# Minibinder variants against a cyprinid poly [ADP-ribose] polymerase

The target is poly [ADP-ribose] polymerase from Cyprinidae.

Target sequence: MSQGDSLQVIDLDQSSTEYQTLKADFKKTVTKTVLKIQRIQNMNLRRLYEGRKKELESKNGSVGAAEKILYHGTSEGSCSSIMQSNFNRNFAGQNATCYGHGTYFAVNASYSAQNKYAVPAADGTQLMFVARVLTGYHTQGQADMKTPPVRVAPDLYDSVVDNLQNPSMFVVFHDCKAYPDYLITFK

Starting binder: MKVDLEEFLKNTGLSSADKEEVRKTLKDPNIPIQKLIMFQGRIISKLTPEQEKLFFELFDQANQ

None of these binders has been made or tested, and all structures and binding effects are computed predictions.

## Helix 3, helix 4 and the tail

If the binder acquires M38K and N63P, the complex is predicted to be more stable. On helix 3, M38 lies against the target's E67 and I69, whereas K38 hydrogen-bonds to the E67 backbone. The binder's Q34 also gains a hydrogen bond to the I69 backbone, and its L36 reaches target T21. Tail residue 63 goes from grazing target D13, S15 and S16 to making no lasting contact. Lysine plausibly suits the acidic neighbor, but the mutations cannot be credited separately. Both enter the working design.

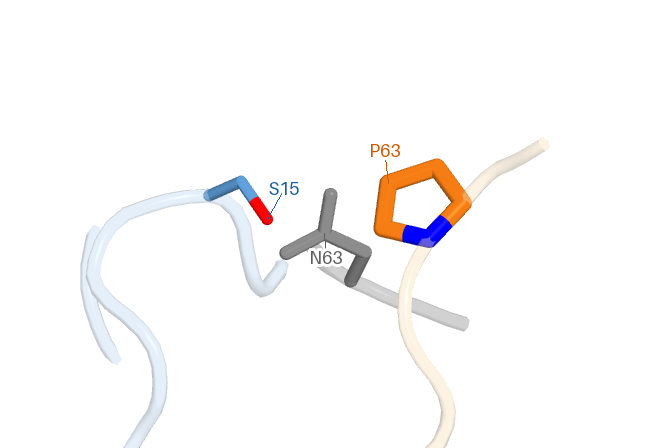
N63P near target S15, with the old binder laid onto the new pose, the old side chain gray, the new one orange and target residues blue. The close-ups each come from a single predicted structure, whose polar contacts are dashed; the text counts only contacts that most of the models share.

E52D, applied to helix 4, yields a predicted looser binder. Aspartate keeps glutamate's salt bridge with target R46 and its contact with M43. The binder's K53 now touches M43 too, while L36 leaves target T21. Charge alone is evidently insufficient, and glutamate's longer reach or greater liking for helices may matter.

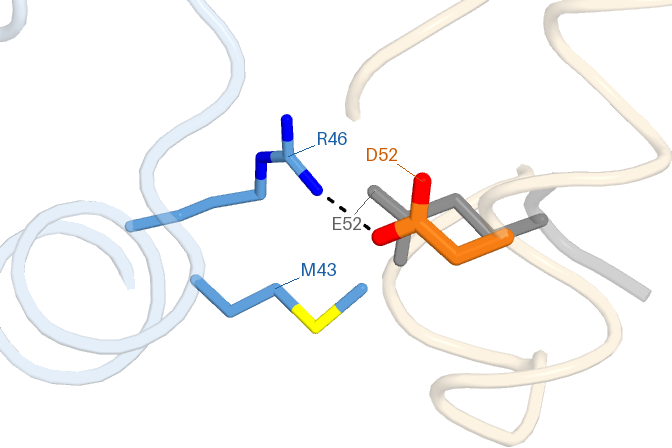
E52D with target M43 and R46.

## Helix 2, its loop and position 38

For the variant with L26K and D28H, predicted binding deteriorates sharply. L26 in helix 2 and D28 in the following loop only brush target T17, and neither replacement holds a contact. The binder's P29 meets T17, but I31 loses its backbone hydrogen bond to target T21 and F59 leaves target E18. The damage seems indirect, perhaps through a reshaped loop.

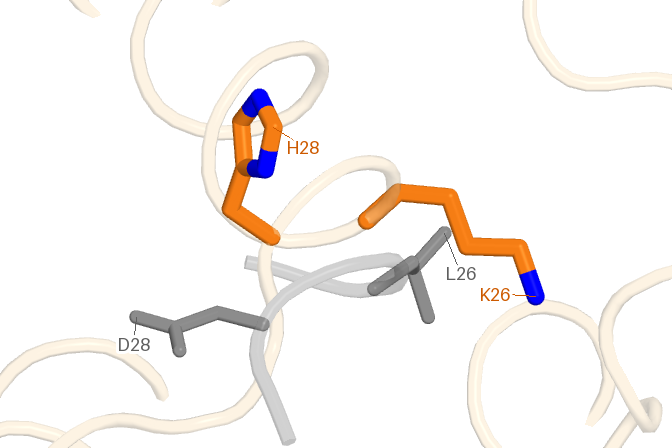
L26K and D28H, with no target residue near enough to draw.

With K38F, the complex is expected to be less stable. The ring rests against target E67 and I69, much as methionine did, but cannot make lysine's hydrogen bond to the E67 backbone. The binder's Q34 bond to the I69 backbone and its L36 contact with T21 also disappear. Nonpolar contact appears to be a poor exchange for a charged donor here.

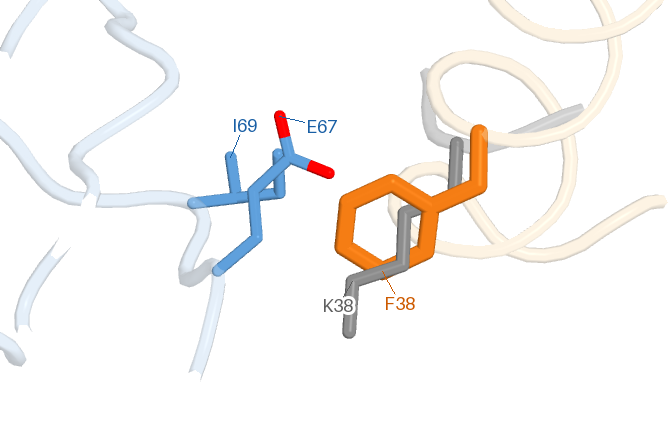
K38F with target E67 and I69.

## The start of helix 3 and its partners

I33L and E52V together yield a binder predicted to be looser. L33 keeps isoleucine's contacts with target L22, D25 and I69 and adds T21. V52 still touches target M43 but cannot form the salt bridge with R46, and the binder's I37 trades packing against target R132 for a backbone hydrogen bond. The missing salt bridge is the likelier cause, although this variant alone cannot show it.

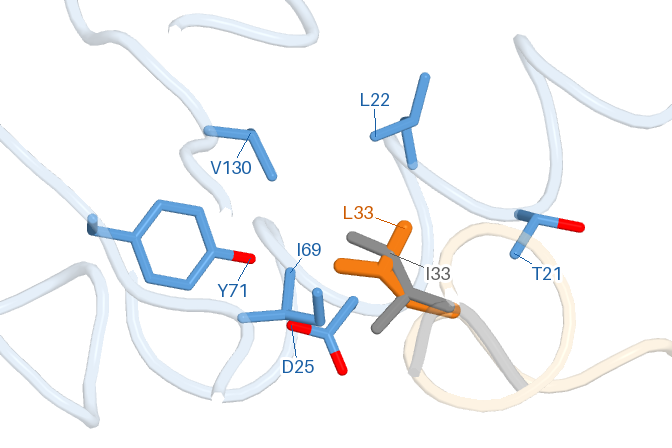
I33L with target T21, L22, D25, I69, Y71 and V130.

For the variant with I33D and K38M, computed binding falls steeply, and the binder cannot be placed reliably. M38 gives up the hydrogen bond to target E67, but the starting binder docks with that residue. Suspicion therefore falls on D33, which would put a negative charge beside the target's acidic D25 and nonpolar L22 and I69.

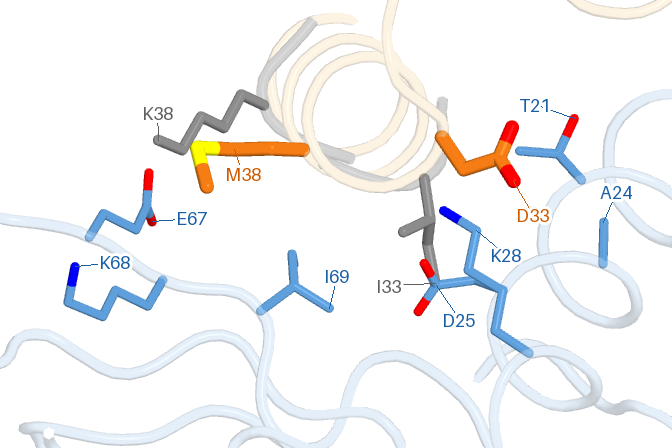
I33D and K38M with nearby target residues, including T21, D25, E67 and I69.

Should the binder acquire D28N and L36P, the modelled complex becomes far less stable, with no trustworthy binding arrangement. D28 is peripheral, whereas L36 sits within helix 3 against target E18 and T21. Proline lacks the amide hydrogen a helix needs and could distort this central segment, though a contribution from D28N cannot be excluded.

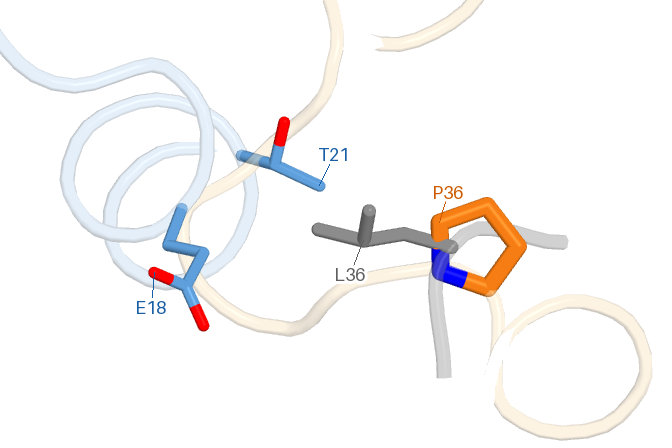
L36P with target E18 and T21, the variant laid onto the earlier design's pose.

## Loop position 28 and helix positions 52 and 33

Applying D28S and E52N yields a looser binder in the prediction. S28 gains a backbone hydrogen bond to target T17, but neutral N52 loses both the R46 salt bridge and the M43 contact. The binder's I37 again swaps packing against target R132 for a backbone bond. The new bonds apparently do not make up for the losses.

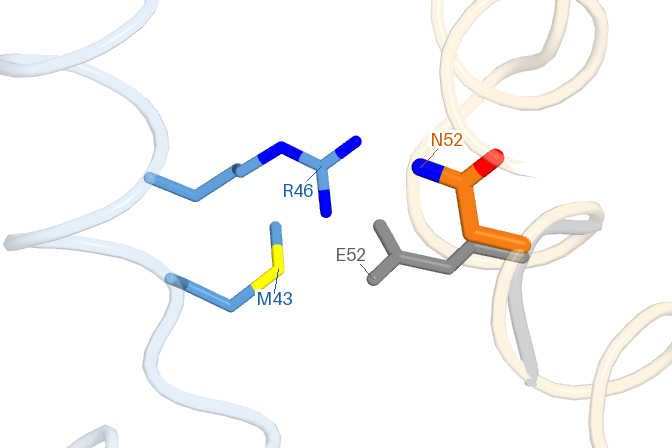
E52N with target M43 and R46.

For the D28Y variant, binding is expected to weaken. Tyrosine finds no stable partner where aspartate skims target T17, and the binder's I31 loses its backbone hydrogen bond to T21. As a lone mutation, this suggests that D28 helps shape the loop despite having so little contact itself.

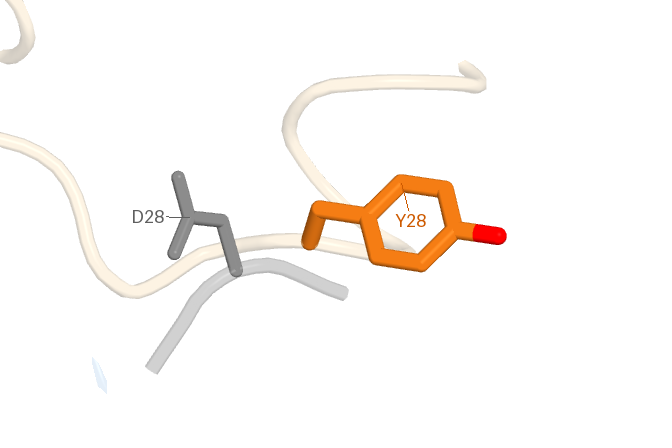
D28Y, with no target residue within drawing range.

With I33L alone, the complex is predicted to be about as stable as before. Leucine retains the contacts with target L22, D25 and I69, and touching T21 as well brings no evident benefit. This points to E52V as the liability in the earlier pairing. The working design keeps I33.

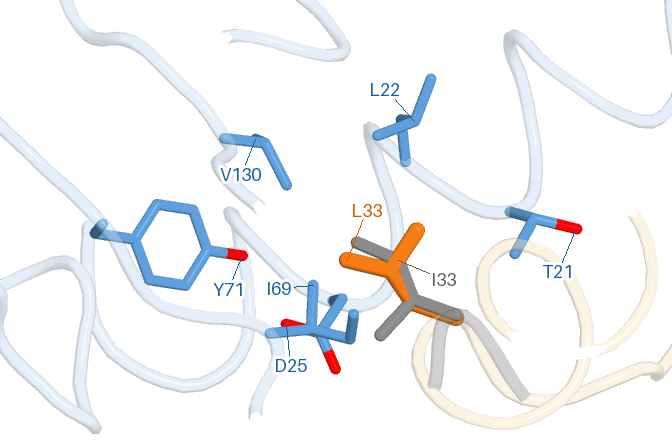
I33L with target T21, L22, D25, I69, Y71 and V130.

## Helix 3 along the target's strands and helix

Q34W and I37V, applied together, yield a much looser predicted binder whose position is unresolved. In the working design, Q34 contacts target I69 and bonds to its backbone, while I37 fits against I69, R132 and Y182. Tryptophan may crowd the strand and valine may leave a gap, but their effects cannot be separated.

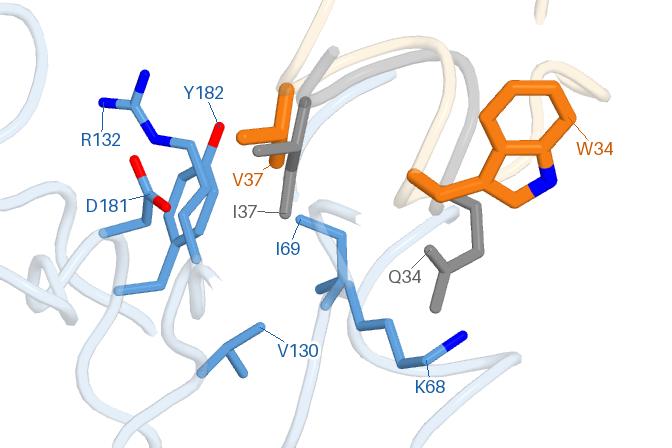
Q34W and I37V with target K68, I69, V130, R132, D181 and Y182.

For the variant with K38Y and P49E, modelled binding deteriorates greatly. Y38 preserves the hydrogen bond to the target's E67 backbone and lies against E67 and I69, while E49 touches target M43 as proline does. The binder's Q34 loses its bond to the I69 backbone. These contacts do not explain so large a drop; losing lysine's charge or proline's rigidity at the start of helix 4 may contribute.

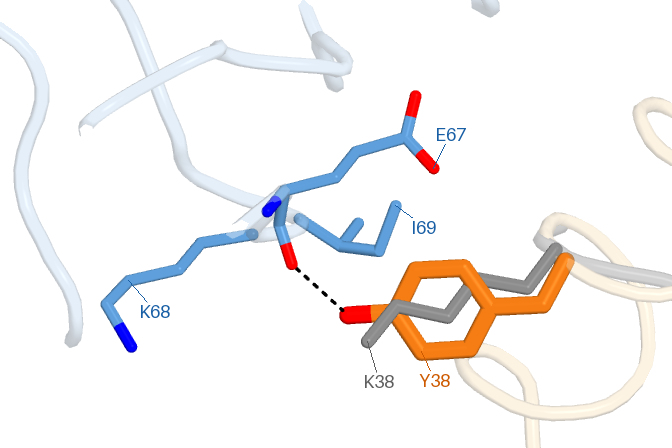
K38Y with target E67, K68 and I69.

If the binder takes on I33A, the complex is predicted to be more stable. Alanine gives up target I69 but keeps L22 and D25, adds T21, and hydrogen-bonds to T21 through its backbone. The binder's K38 now reaches I69, while L36 leaves T21 and F59 leaves E18. A small side chain plausibly lets helix 3 settle closer to the target helix than isoleucine or leucine allows. I33A joins the working design.

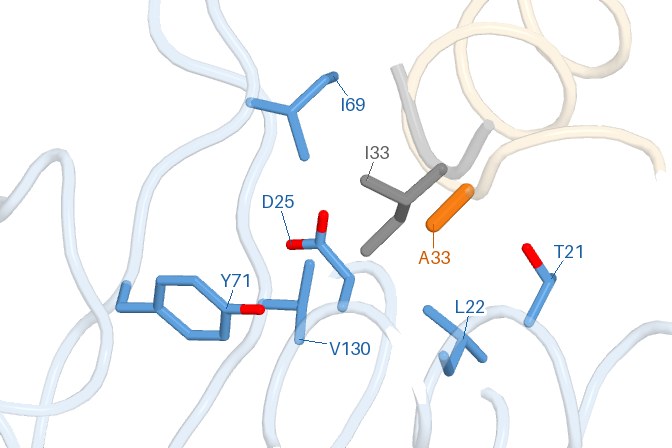
I33A with target T21, L22, D25, I69, Y71 and V130.

## Helix 4 and its helix 3 neighbors

P49L with D60Y yields a binder expected to be much looser. L49 maintains contact with target M43. D60 forms a salt bridge with target R39 despite lying near the like-charged E18, whereas Y60 only touches target D13. The binder's L36 and I37 gain contacts with T21 and L22, respectively, but A33 loses its bond to T21. Relieving the repulsion apparently does not offset losing the salt bridge, the proline or both.

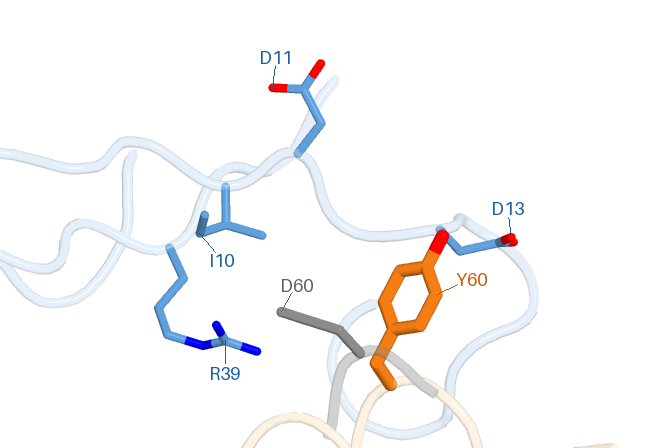
D60Y with target I10, D11, D13 and R39.

For the Q34F variant, predicted binding worsens drastically and no dependable pose emerges. Q34 lies against target I69, where a rigid ring may not fit and cannot offer glutamine's hydrogen bonding. This single mutation suggests that Q34W could have sufficed to disrupt the earlier pair, leaving the effect of I37V unknown.

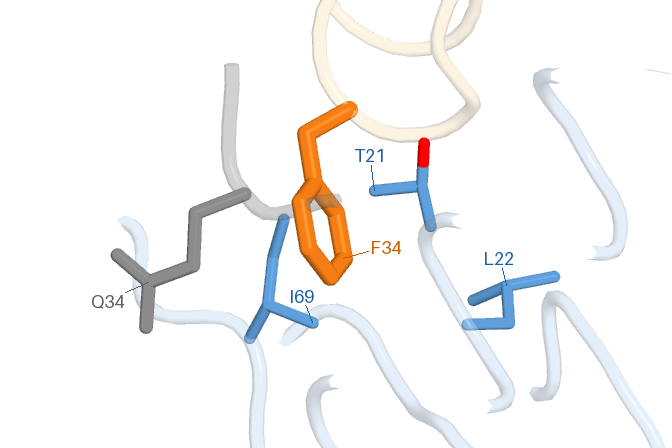
Q34F with target T21, L22 and I69.

Once the binder carries I44V and F56R, the computed complex is far less stable. The shorter V44 nearly loses the contact I44 makes with target R46. F56 rests on target R39 and Q41; R56 still touches R39 and forms a salt bridge with E18, but brings positive charge near R39 and R46. The binder's I31 and A33 lose their bonds to T21, and A33 leaves L22, although L36 and I37 pick up contacts with that target helix. Repulsion and poorer packing are both plausible causes.

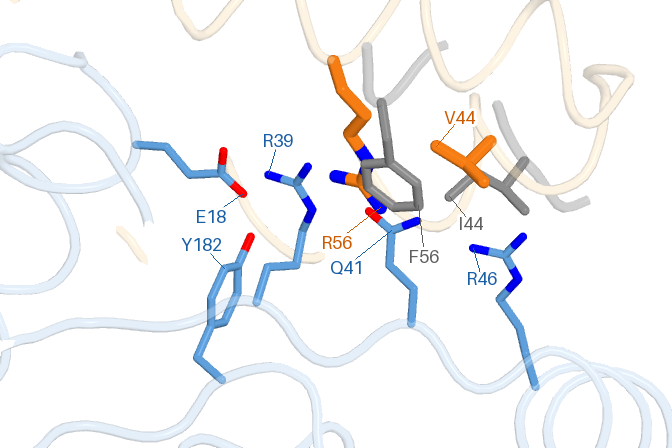
I44V and F56R with target E18, R39, Q41, R46 and Y182.

E52K, applied alone, yields a far looser predicted binder with no credible placement on the target. Lysine replaces the salt-bridge partner of target R46 with a like charge. Repulsion probably explains why this fares worse than shortening or neutralizing the side chain.

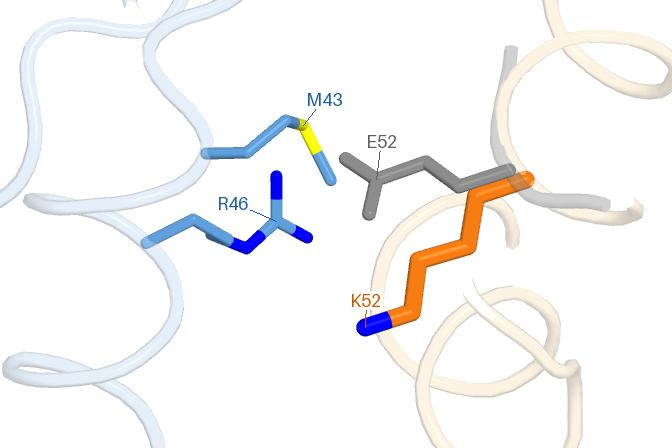
E52K with target M43 and R46.

## The whole interface

The best design carries I33A, M38K and N63P. It is predicted to bind far better than the starting binder, with a confidently modelled interface.

Its sequence is: MKVDLEEFLKNTGLSSADKEEVRKTLKDPNIPAQKLIKFQGRIISKLTPEQEKLFFELFDQAPQ

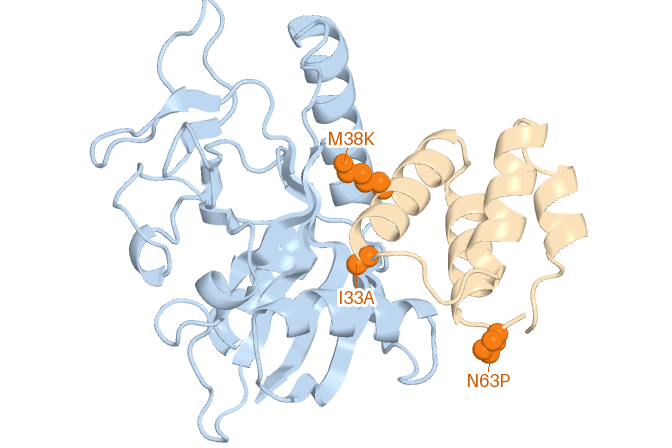
The final complex, with the target pale blue, the binder pale orange and side chains that differ from the start as orange spheres.

On helix 3, the predictions favor a small, uncharged residue at 33, with A33 and the loop's I31 making backbone hydrogen bonds to target T21. They favor glutamine over an aromatic ring at 34, beside target I69, and lysine at 38, bonding to the E67 backbone. The binder's L36 covers target E18, I37 meets I69, R132 and Y182, Q40 bonds to Y182, and I44 lies against R46. These four are reasonable to retain, though none is varied alone.

On helix 4, the predictions favor acidic side chains facing the target's arginines, most clearly glutamate at 52 for R46. The support for D60 opposite R39, F56 against R39 and Q41, and P49 against M43 comes only from paired mutations.

The predictions disfavor positive charge at 52, aromatics at 34 or 38, and replacing the loop's D28. Paired mutations also warn against an acid at 33, proline at 36 and arginine at 56.